Side-chain swaps in a nanobody designed against a Haloferax volcanii protein

The target was a halobacterial output domain-containing protein from Haloferax volcanii: MEDRSFPDTDTETVRVQFENGPVFRVSKGLSLREIVAHLLTPGLDEELESTLEELHSAAERQAKNGVEPDFTVLLDGVPADFDTTIDSEGLTQIRILKDAD

The starting binder was a nanobody (VHH): QVQLQESGGGLVQPGGSLTLSCAASGYTDGIDIMGWFRQAPGKENEGVAAIRWRSGRTTYADSVKGRFTISRDNAKDTVYLRMNSLKPEDTAIYYCASYVRVSGDLIHEEYWGQGTQVTVSS

Modelled complex:
């Protein structure tokens, strides 16, 4: 896997990867909520699509009804919420940790 | 999905020329930028050249400016890297890569070819 950019290209994007899925380049400054909403499109890998649907539904319930998810999102191992923006250079790995009560 | 296939690598003497090709297939309507990276043994991957699909704008690493030219075949989803005045330090595996739009201009997926070896030696 290569983690360098094309020469003189776009420093306005960052890279994200959900679990061990594909690497995406996303506009710098998008929140996790925005990234998930934009990525949820037909034709994705089933596992990725299922993950994005779960994240999207949880983000909607939180925004509309204040319902907190029963899982934790980790950005490079650090807990984050749906309003966290991804601005870090390099690749950010996004994982979902399902908690026991 | 996009598949990228490189070709045209080989052995060439210093001062020689070589042209690499990369053909894209699959869902190519979303291609936004396409170009070349290289990796020499024991070194990090380096961006070499790129062409933006819509504008045709090209960019180059400083180490290859004036010697390498990236171009696109408008009738095919294919890019070329014409490499002139080759030097031993140009020896590397050359990878084709593409950023393909997933959601407007906000999100791209990266696609990579398998690589083609270029060796510049006496």
């Amino acid at each position: 896997m290569e983690d360098r950019s094309f020469p003189d290209t776009d420093t306005e994007t960052v890279r994200v990867q959900f679990e061990n899925g594909p690497v995406f380049r996303v506009s710098k400054g998008l929140s996790l909520r925005e990234i998930v909403a934009h990525l949820l499109t037909p034709g994705l890998d089933e596992e990725l699509e299922s993950t994005l649907e779960e994240l999207h539904s949880a983000a909607e319930r939180q925004a509309k009804n204040g319902v907190e998810p029963d899982f934790t999102v980790l950005l490079d191992g650090v807990p984050a919420d749906f309003d966290t923006t991804i601005d870090s250079e390099g690749l950010t790995q996004i994982r979902i940790l399902k908690d026991a009560d | 999905q996009v598949q990228l296939q490189e070709s045209g690598g080989g052995l060439v003497q210093p001062g020689g020329s070589l042209t690499l090709s990369c053909a894209a297939s699959g869902y190519t309507d979303g291609i936004d930028i396409m170009g070349w990276f290289r990796q020499a043994p024991g070194k990090e991957n380096e961006g070499v050249a790129a062409i933006r699909w819509r504008s045709g704008r090209t960019t180059y690493a400083d180490s290859v400016k004036g010697r390498f030219t990236i171009s696109r075949d408008n009738a095919k989803d294919t890019v070329y890297l014409r490499m002139n005045s080759l030097k031993p330090e140009d020896t590397a595996i050359y990878y084709c890569a593409s950023y393909v739009r997933v959601s407007g201009d906000l999100i791209h997926e990266e696609y990579w070819g398998q690589g083609t070896q270029v060796t510049v030696s006496s």

Residues are numbered sequentially along each chain, not by an antibody scheme. All structures and binding effects were computed rather than measured, and may be mistaken.

The site had two main parts. In the target's N-terminal loop, Phe6 lay among binder residues Ile33, Phe37, Ala50, Ala97 and Tyr99. Nearby, the binder's CDR3 ran along the target strand from Val23 to Ser27, making backbone hydrogen bonds and reaching Ile35, His38 and Leu39 on a helix. Each candidate carried two swaps and was compared with its parent, the best design up to that point.

The first candidate, Y99W with E110Y in CDR3, was predicted to impair binding. Binder Tyr99 had rested against target Phe6 and Arg25, while binder Glu110 formed salt bridges with target Arg15 and Arg25. Tyrosine cannot supply that negative charge, a possible cause, but the candidate had no reliable pose in which to check.

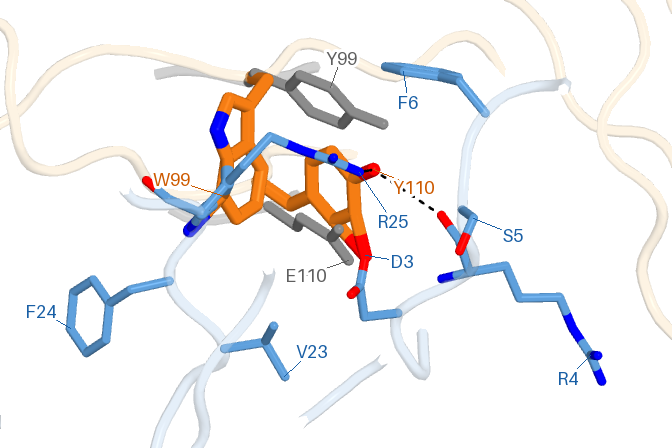
E110Y and Y99W near target Phe6, Val23 and Arg25, with old side chains in gray, new ones in orange and target residues in blue. The close-ups each come from a single predicted structure, whose polar contacts are dashed; the text follows the consensus of the predictions, so the two can differ.

Computed binding went down with I107W and E109F. In the parent's CDR3, Ile107 nestled among target Phe24, Val26, Ile35, His38 and Leu39, and Glu109 lay on target Pro22 and Phe24. Tryptophan may be too large for the space between strand and helix, although the new contacts could not be established.

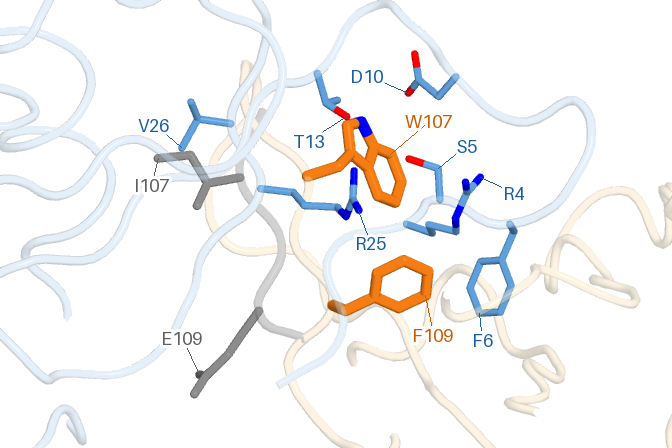
I107W and E109F laid onto the parent's pose, with target Phe6, Arg25 and Val26.

Combining G35Y in CDR1 with Y99W was predicted to be deleterious. Binder Gly35 had only grazed target Phe6, which binder Tyr99 contacted directly. Two enlarged side chains could have crowded that ring, but the modelled complex was too uncertain to show it.

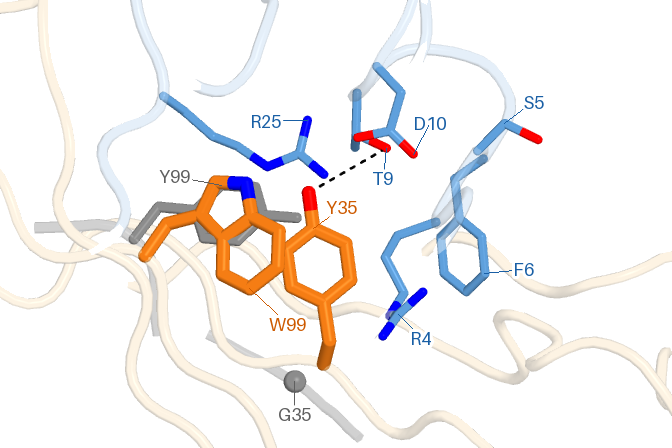
Y99W and G35Y with target Arg4, Phe6, Thr9 and Arg25.

The pair Y99Q and E109F was computed to be unfavorable. It removed the binder's aromatic ring beside target Phe6 and Arg25 and added one at the position facing target Pro22 and Phe24. Phenylalanine might seem suited to that nonpolar patch, and without a dependable pose the result remained unexplained.

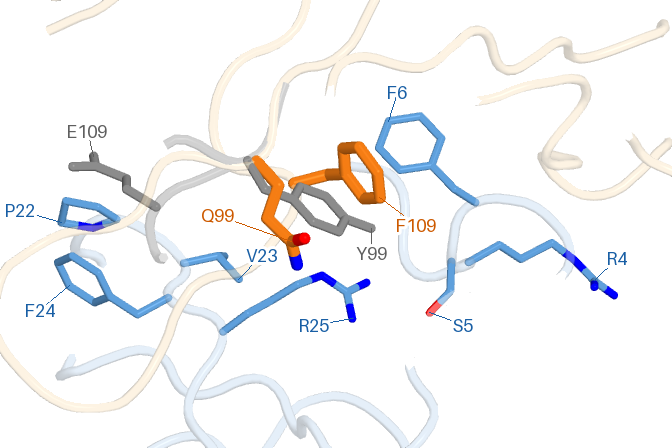
Y99Q and E109F superimposed on the parent's pose, with target Phe6, Pro22, Phe24 and Arg25.

With Y99L and E110Q, predicted binding was reduced. Glutamine keeps roughly the shape of binder Glu110 but lacks the charge that paired with target Arg15 and Arg25. This suggested that the charge mattered, though position 99 changed too and the binder could not be placed with confidence.

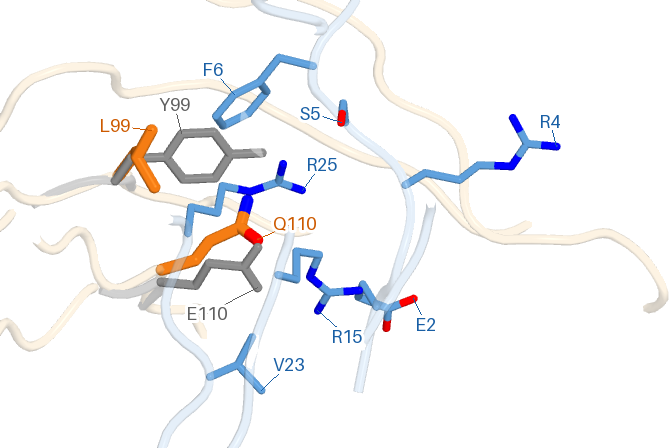
E110Q and Y99L laid onto the parent's pose, with target Phe6, Arg15 and Arg25.

T59L in CDR2, together with D105Q in CDR3, was predicted to impair binding. Binder Thr59 had touched target Pro7 and Asp8 and hydrogen-bonded to the Pro7 backbone, whereas binder Asp105 scarcely reached target Ser27. No trustworthy pose emerged, but leucine lacks the hydroxyl for such a bond, which may have contributed.

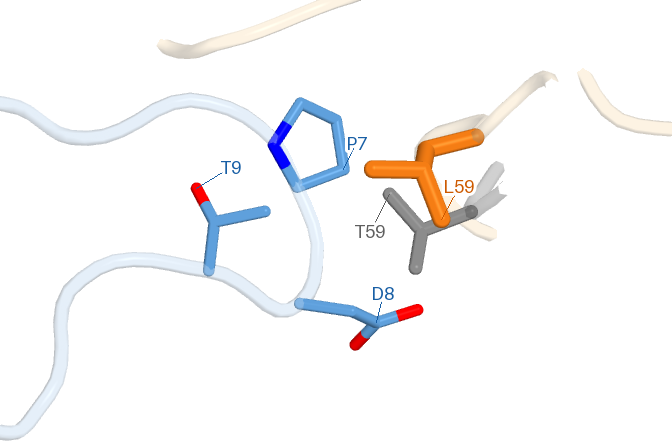
T59L beside target Pro7, Asp8 and Thr9.

For W53F with D105P, computed binding went down. Binder Trp53 in CDR2 had no persistent target contact and Asp105 only a marginal one, so contacts did not explain the result. Proline restricts the backbone and might have distorted CDR3, but the candidate's placement was uncertain.

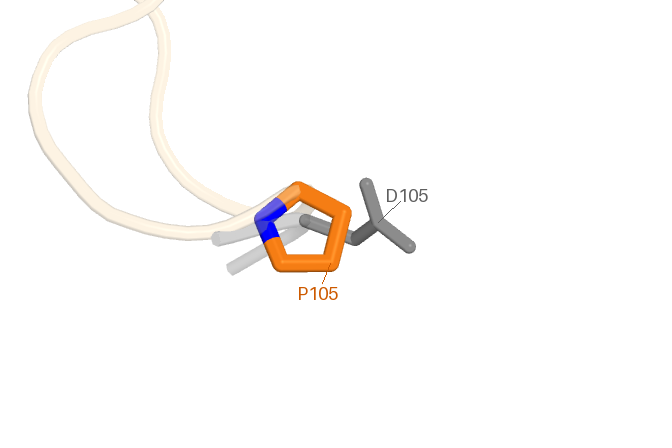
D105P, with no target residue near enough to be drawn.

I33V in CDR1, paired with Y99E, was predicted to improve binding. Both new side chains still touched target Phe6, and Glu99 added a salt bridge with target Arg25. Binder Glu110 shifted its packing from target Arg25 to Arg15 and Val23, while binder Leu106 lost a hydrogen bond to target Ser27 and Ile107 lost touch with target Ile35. The added charge pair plausibly outweighed these losses, although neither swap was tested alone. This candidate became the parent.

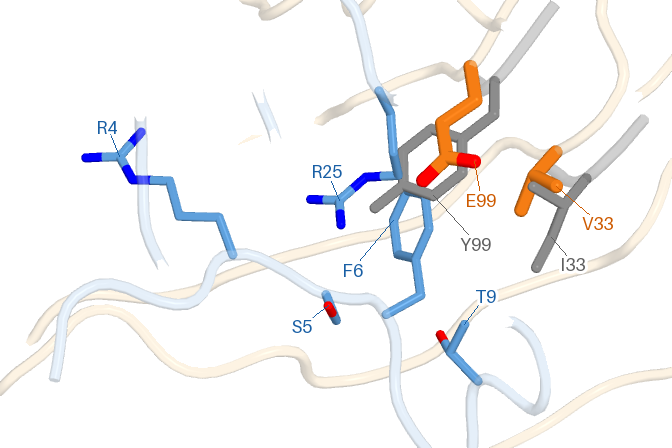
Y99E and I33V with target Arg4, Phe6 and Arg25.

Computed binding went up sharply with S55G and E109R. Binder position 55 in CDR2 made no lasting contact before or after. Arg109 kept the packing on target Pro22 and Phe24 and formed a salt bridge with target Asp45, while binder Ser103 lost its hydrogen bond to the target's His38 backbone. Arginine probably suited the spot because its long chain can cover nonpolar surface while presenting a positive charge, though glycine may also have helped CDR2. Both swaps were carried forward.

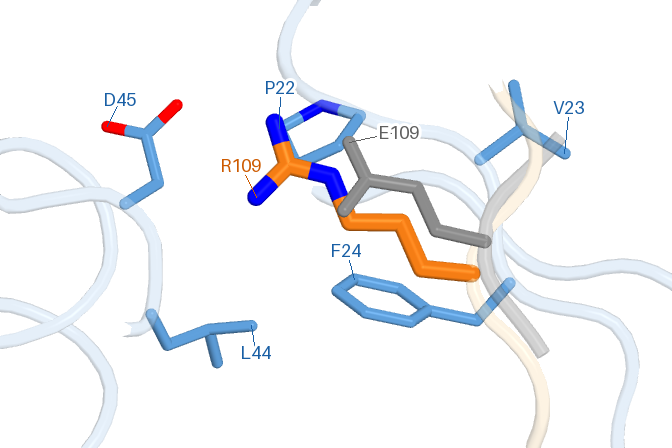
E109R with target Pro22, Phe24, Leu44 and Asp45.

The candidate bearing R52D and A97G was computed to be unfavorable. Binder Arg52 had brushed target Asp8 and Thr9, whereas Asp52 held no stable contact, perhaps because like charges repel. Gly97 retained little of alanine's contact with target Phe6. Binder Trp112 now met that ring, but Phe37 lost target Ser5 and Phe6, and Thr59 lost its hydrogen bond, suggesting a looser hold on the target loop.

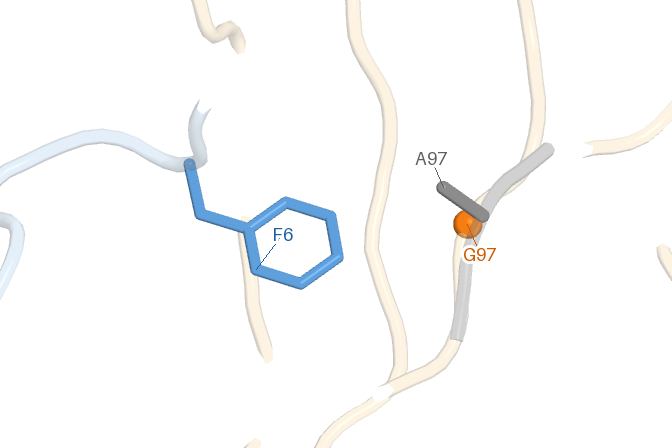
A97G beside target Phe6.

S98W with R109Y was predicted to be strongly deleterious. Tyrosine removed the charge that binder Arg109 had offered target Asp45, and tryptophan added bulk where binder Ser98 had hardly met target Phe6. Either could have been responsible, and no reliable pose was available to separate them.

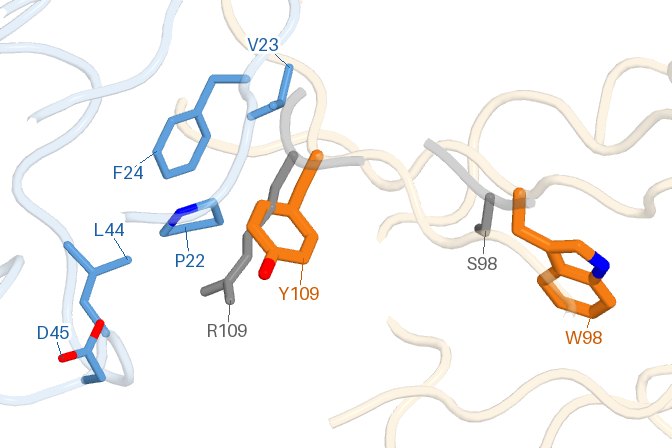
R109Y and S98W with target Pro22, Phe24 and Asp45.

Predicted binding was improved by A50P in CDR2 with S103A in CDR3. Pro50 extended alanine's contact with target Phe6 to Pro7, and Ala103 stayed against target His38 without serine's hydrogen bond. Binder Arg52 gained a salt bridge with target Asp8, although Thr59 lost its bond to target Pro7, and binder Ala97 and Glu99 no longer leaned on Phe6. The target loop may have settled more favorably against CDR2. This design became the parent.

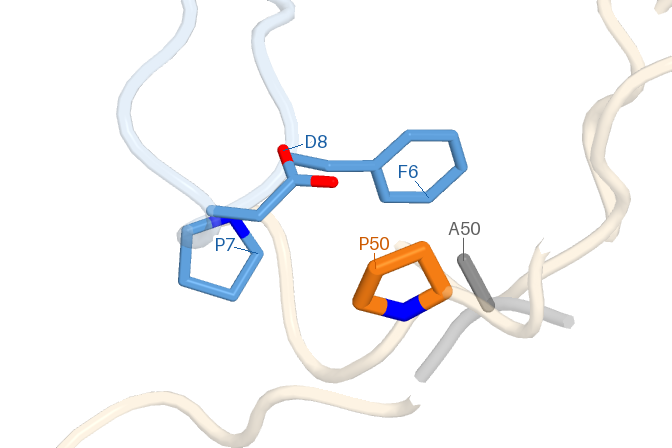
A50P beside target Phe6, Pro7 and Asp8.

T59R and E110P together were predicted to impair binding severely. Binder Thr59 had lain against target Pro7 and Asp8, and Glu110 had bridged target Arg15 and Arg25 while pairing with the backbone of Val23. Proline has neither a charge nor a backbone NH, so it could have disrupted both interactions, although the new arrangement was unresolved.

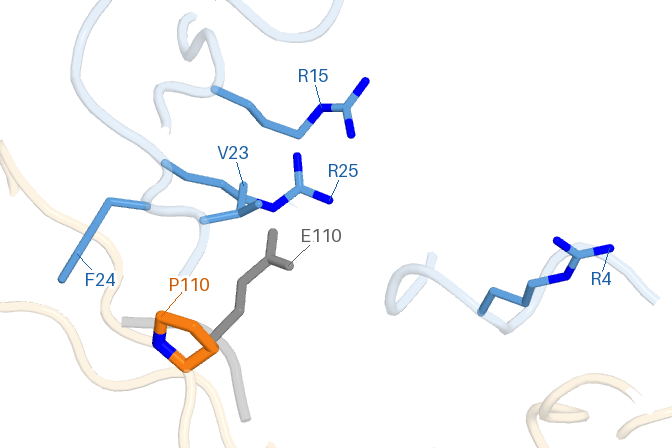
E110P with target Arg15, Val23 and Arg25.

With P50A and A103P, computed binding went down steeply. In the parent, Pro50 contacted target Phe6 and Pro7, and Ala103 contacted target His38; the candidate gave no credible pose. Because earlier parents had accommodated Ala50, a proline-induced change in CDR3 seemed the likelier cause, but it was not isolated.

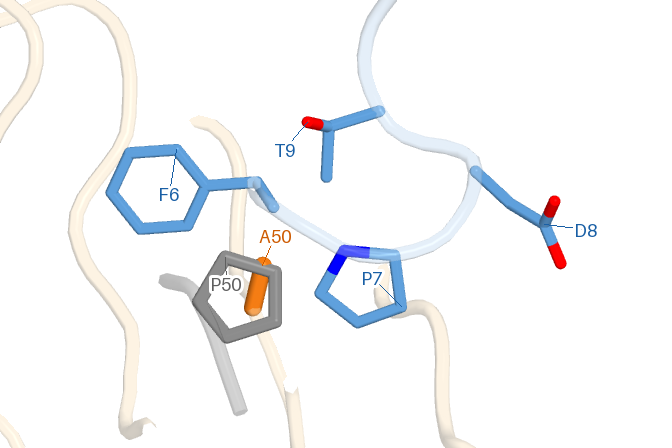
P50A with target Phe6, Pro7, Asp8 and Thr9.

R109P with E110D was computed to be highly unfavorable. In this parent, Arg109 covered target Pro22 and Phe24 but no longer bridged to Asp45. Proline might have bent the binder backbone beside the target strand, and aspartate, though still acidic, might have fallen short of target Arg15 and Arg25. The pose was too doubtful to confirm either idea.

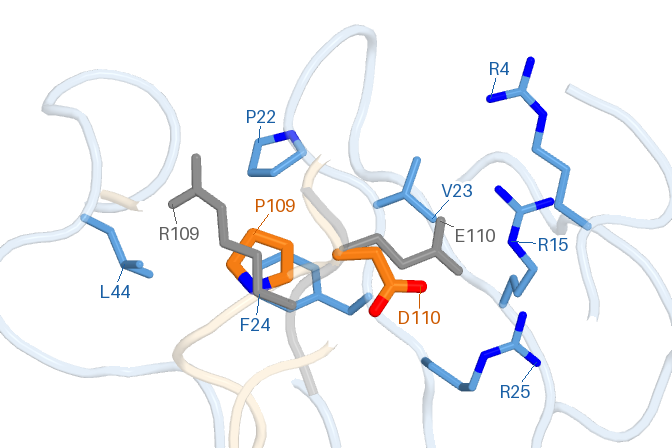
E110D and R109P laid onto the parent's pose, with target Arg15, Pro22, Phe24 and Arg25.

Predicted binding was greatly reduced by G35W with R52K. Trp35 reached target Phe6 and Pro7, and binder Ala97, Glu99 and Glu110 also gained contact with Phe6. However, binder Val33 and Pro50 lost that ring, Phe37 lost target Arg4, and Lys52 did not keep the salt bridge with target Asp8. The bulky indole appeared to displace the loop, so new contacts did not mean a better fit.

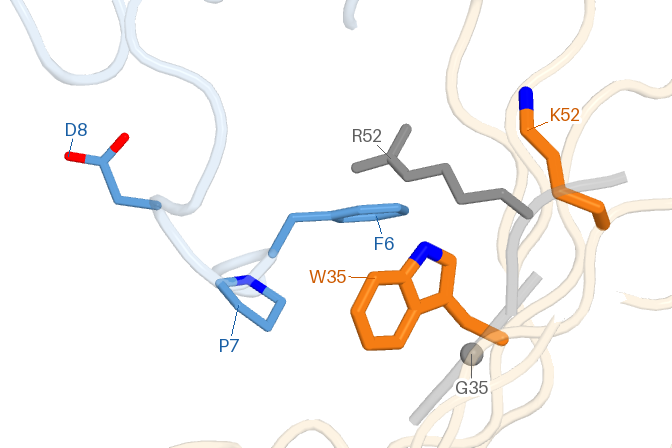
G35W and R52K with target Phe6, Pro7 and Asp8.

The best design carried I33V, A50P, S55G, Y99E, S103A and E109R, and its predicted binding was greatly improved over the start, with a confidently modelled interface.

Its sequence was: QVQLQESGGGLVQPGGSLTLSCAASGYTDGIDVMGWFRQAPGKENEGVAPIRWRGGRTTYADSVKGRFTISRDNAKDTVYLRMNSLKPEDTAIYYCASEVRVAGDLIHREYWGQGTQVTVSS

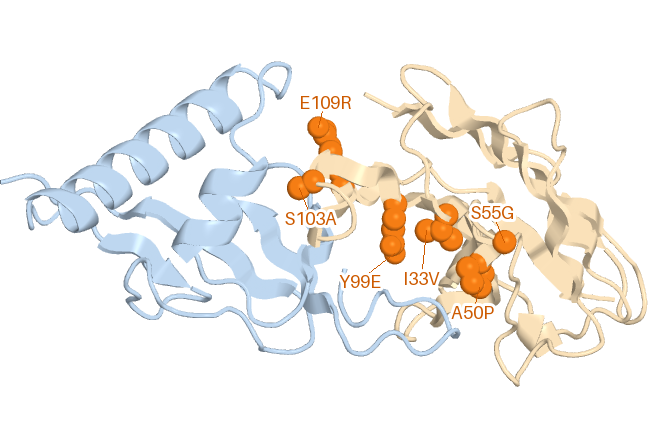
The whole final complex, with the target in pale blue, the binder in pale orange and side chains that differ from the start as orange spheres.

For the target's N-terminal loop, the predictions favored a nonpolar seat for Phe6, formed by binder Val33, Phe37 and Pro50, with glycine left at 35. Binder Thr59 lay against target Pro7, and Arg52 supplied a positive partner for target Asp8. Along the target strand, they favored backbone pairing through binder Leu106, His108 and Glu110, with glutamates at 99 and 110 facing target Arg25 and, for Glu110, Arg15. Binder Val102 and Arg109 covered target Phe24, aliphatic Ile107 fitted between strand and helix, and a small Ala103 sufficed against target His38.

Because swaps came in pairs, these individual preferences remain inferences. The predictions disfavored candidates that put large aromatics at binder positions 35, 98, 107 or 109, introduced proline into CDR3, or replaced Arg52, Thr59 or Glu110. Overall, they favored compact packing around target Phe6, an undisturbed CDR3 backbone and charges complementary to the target's own.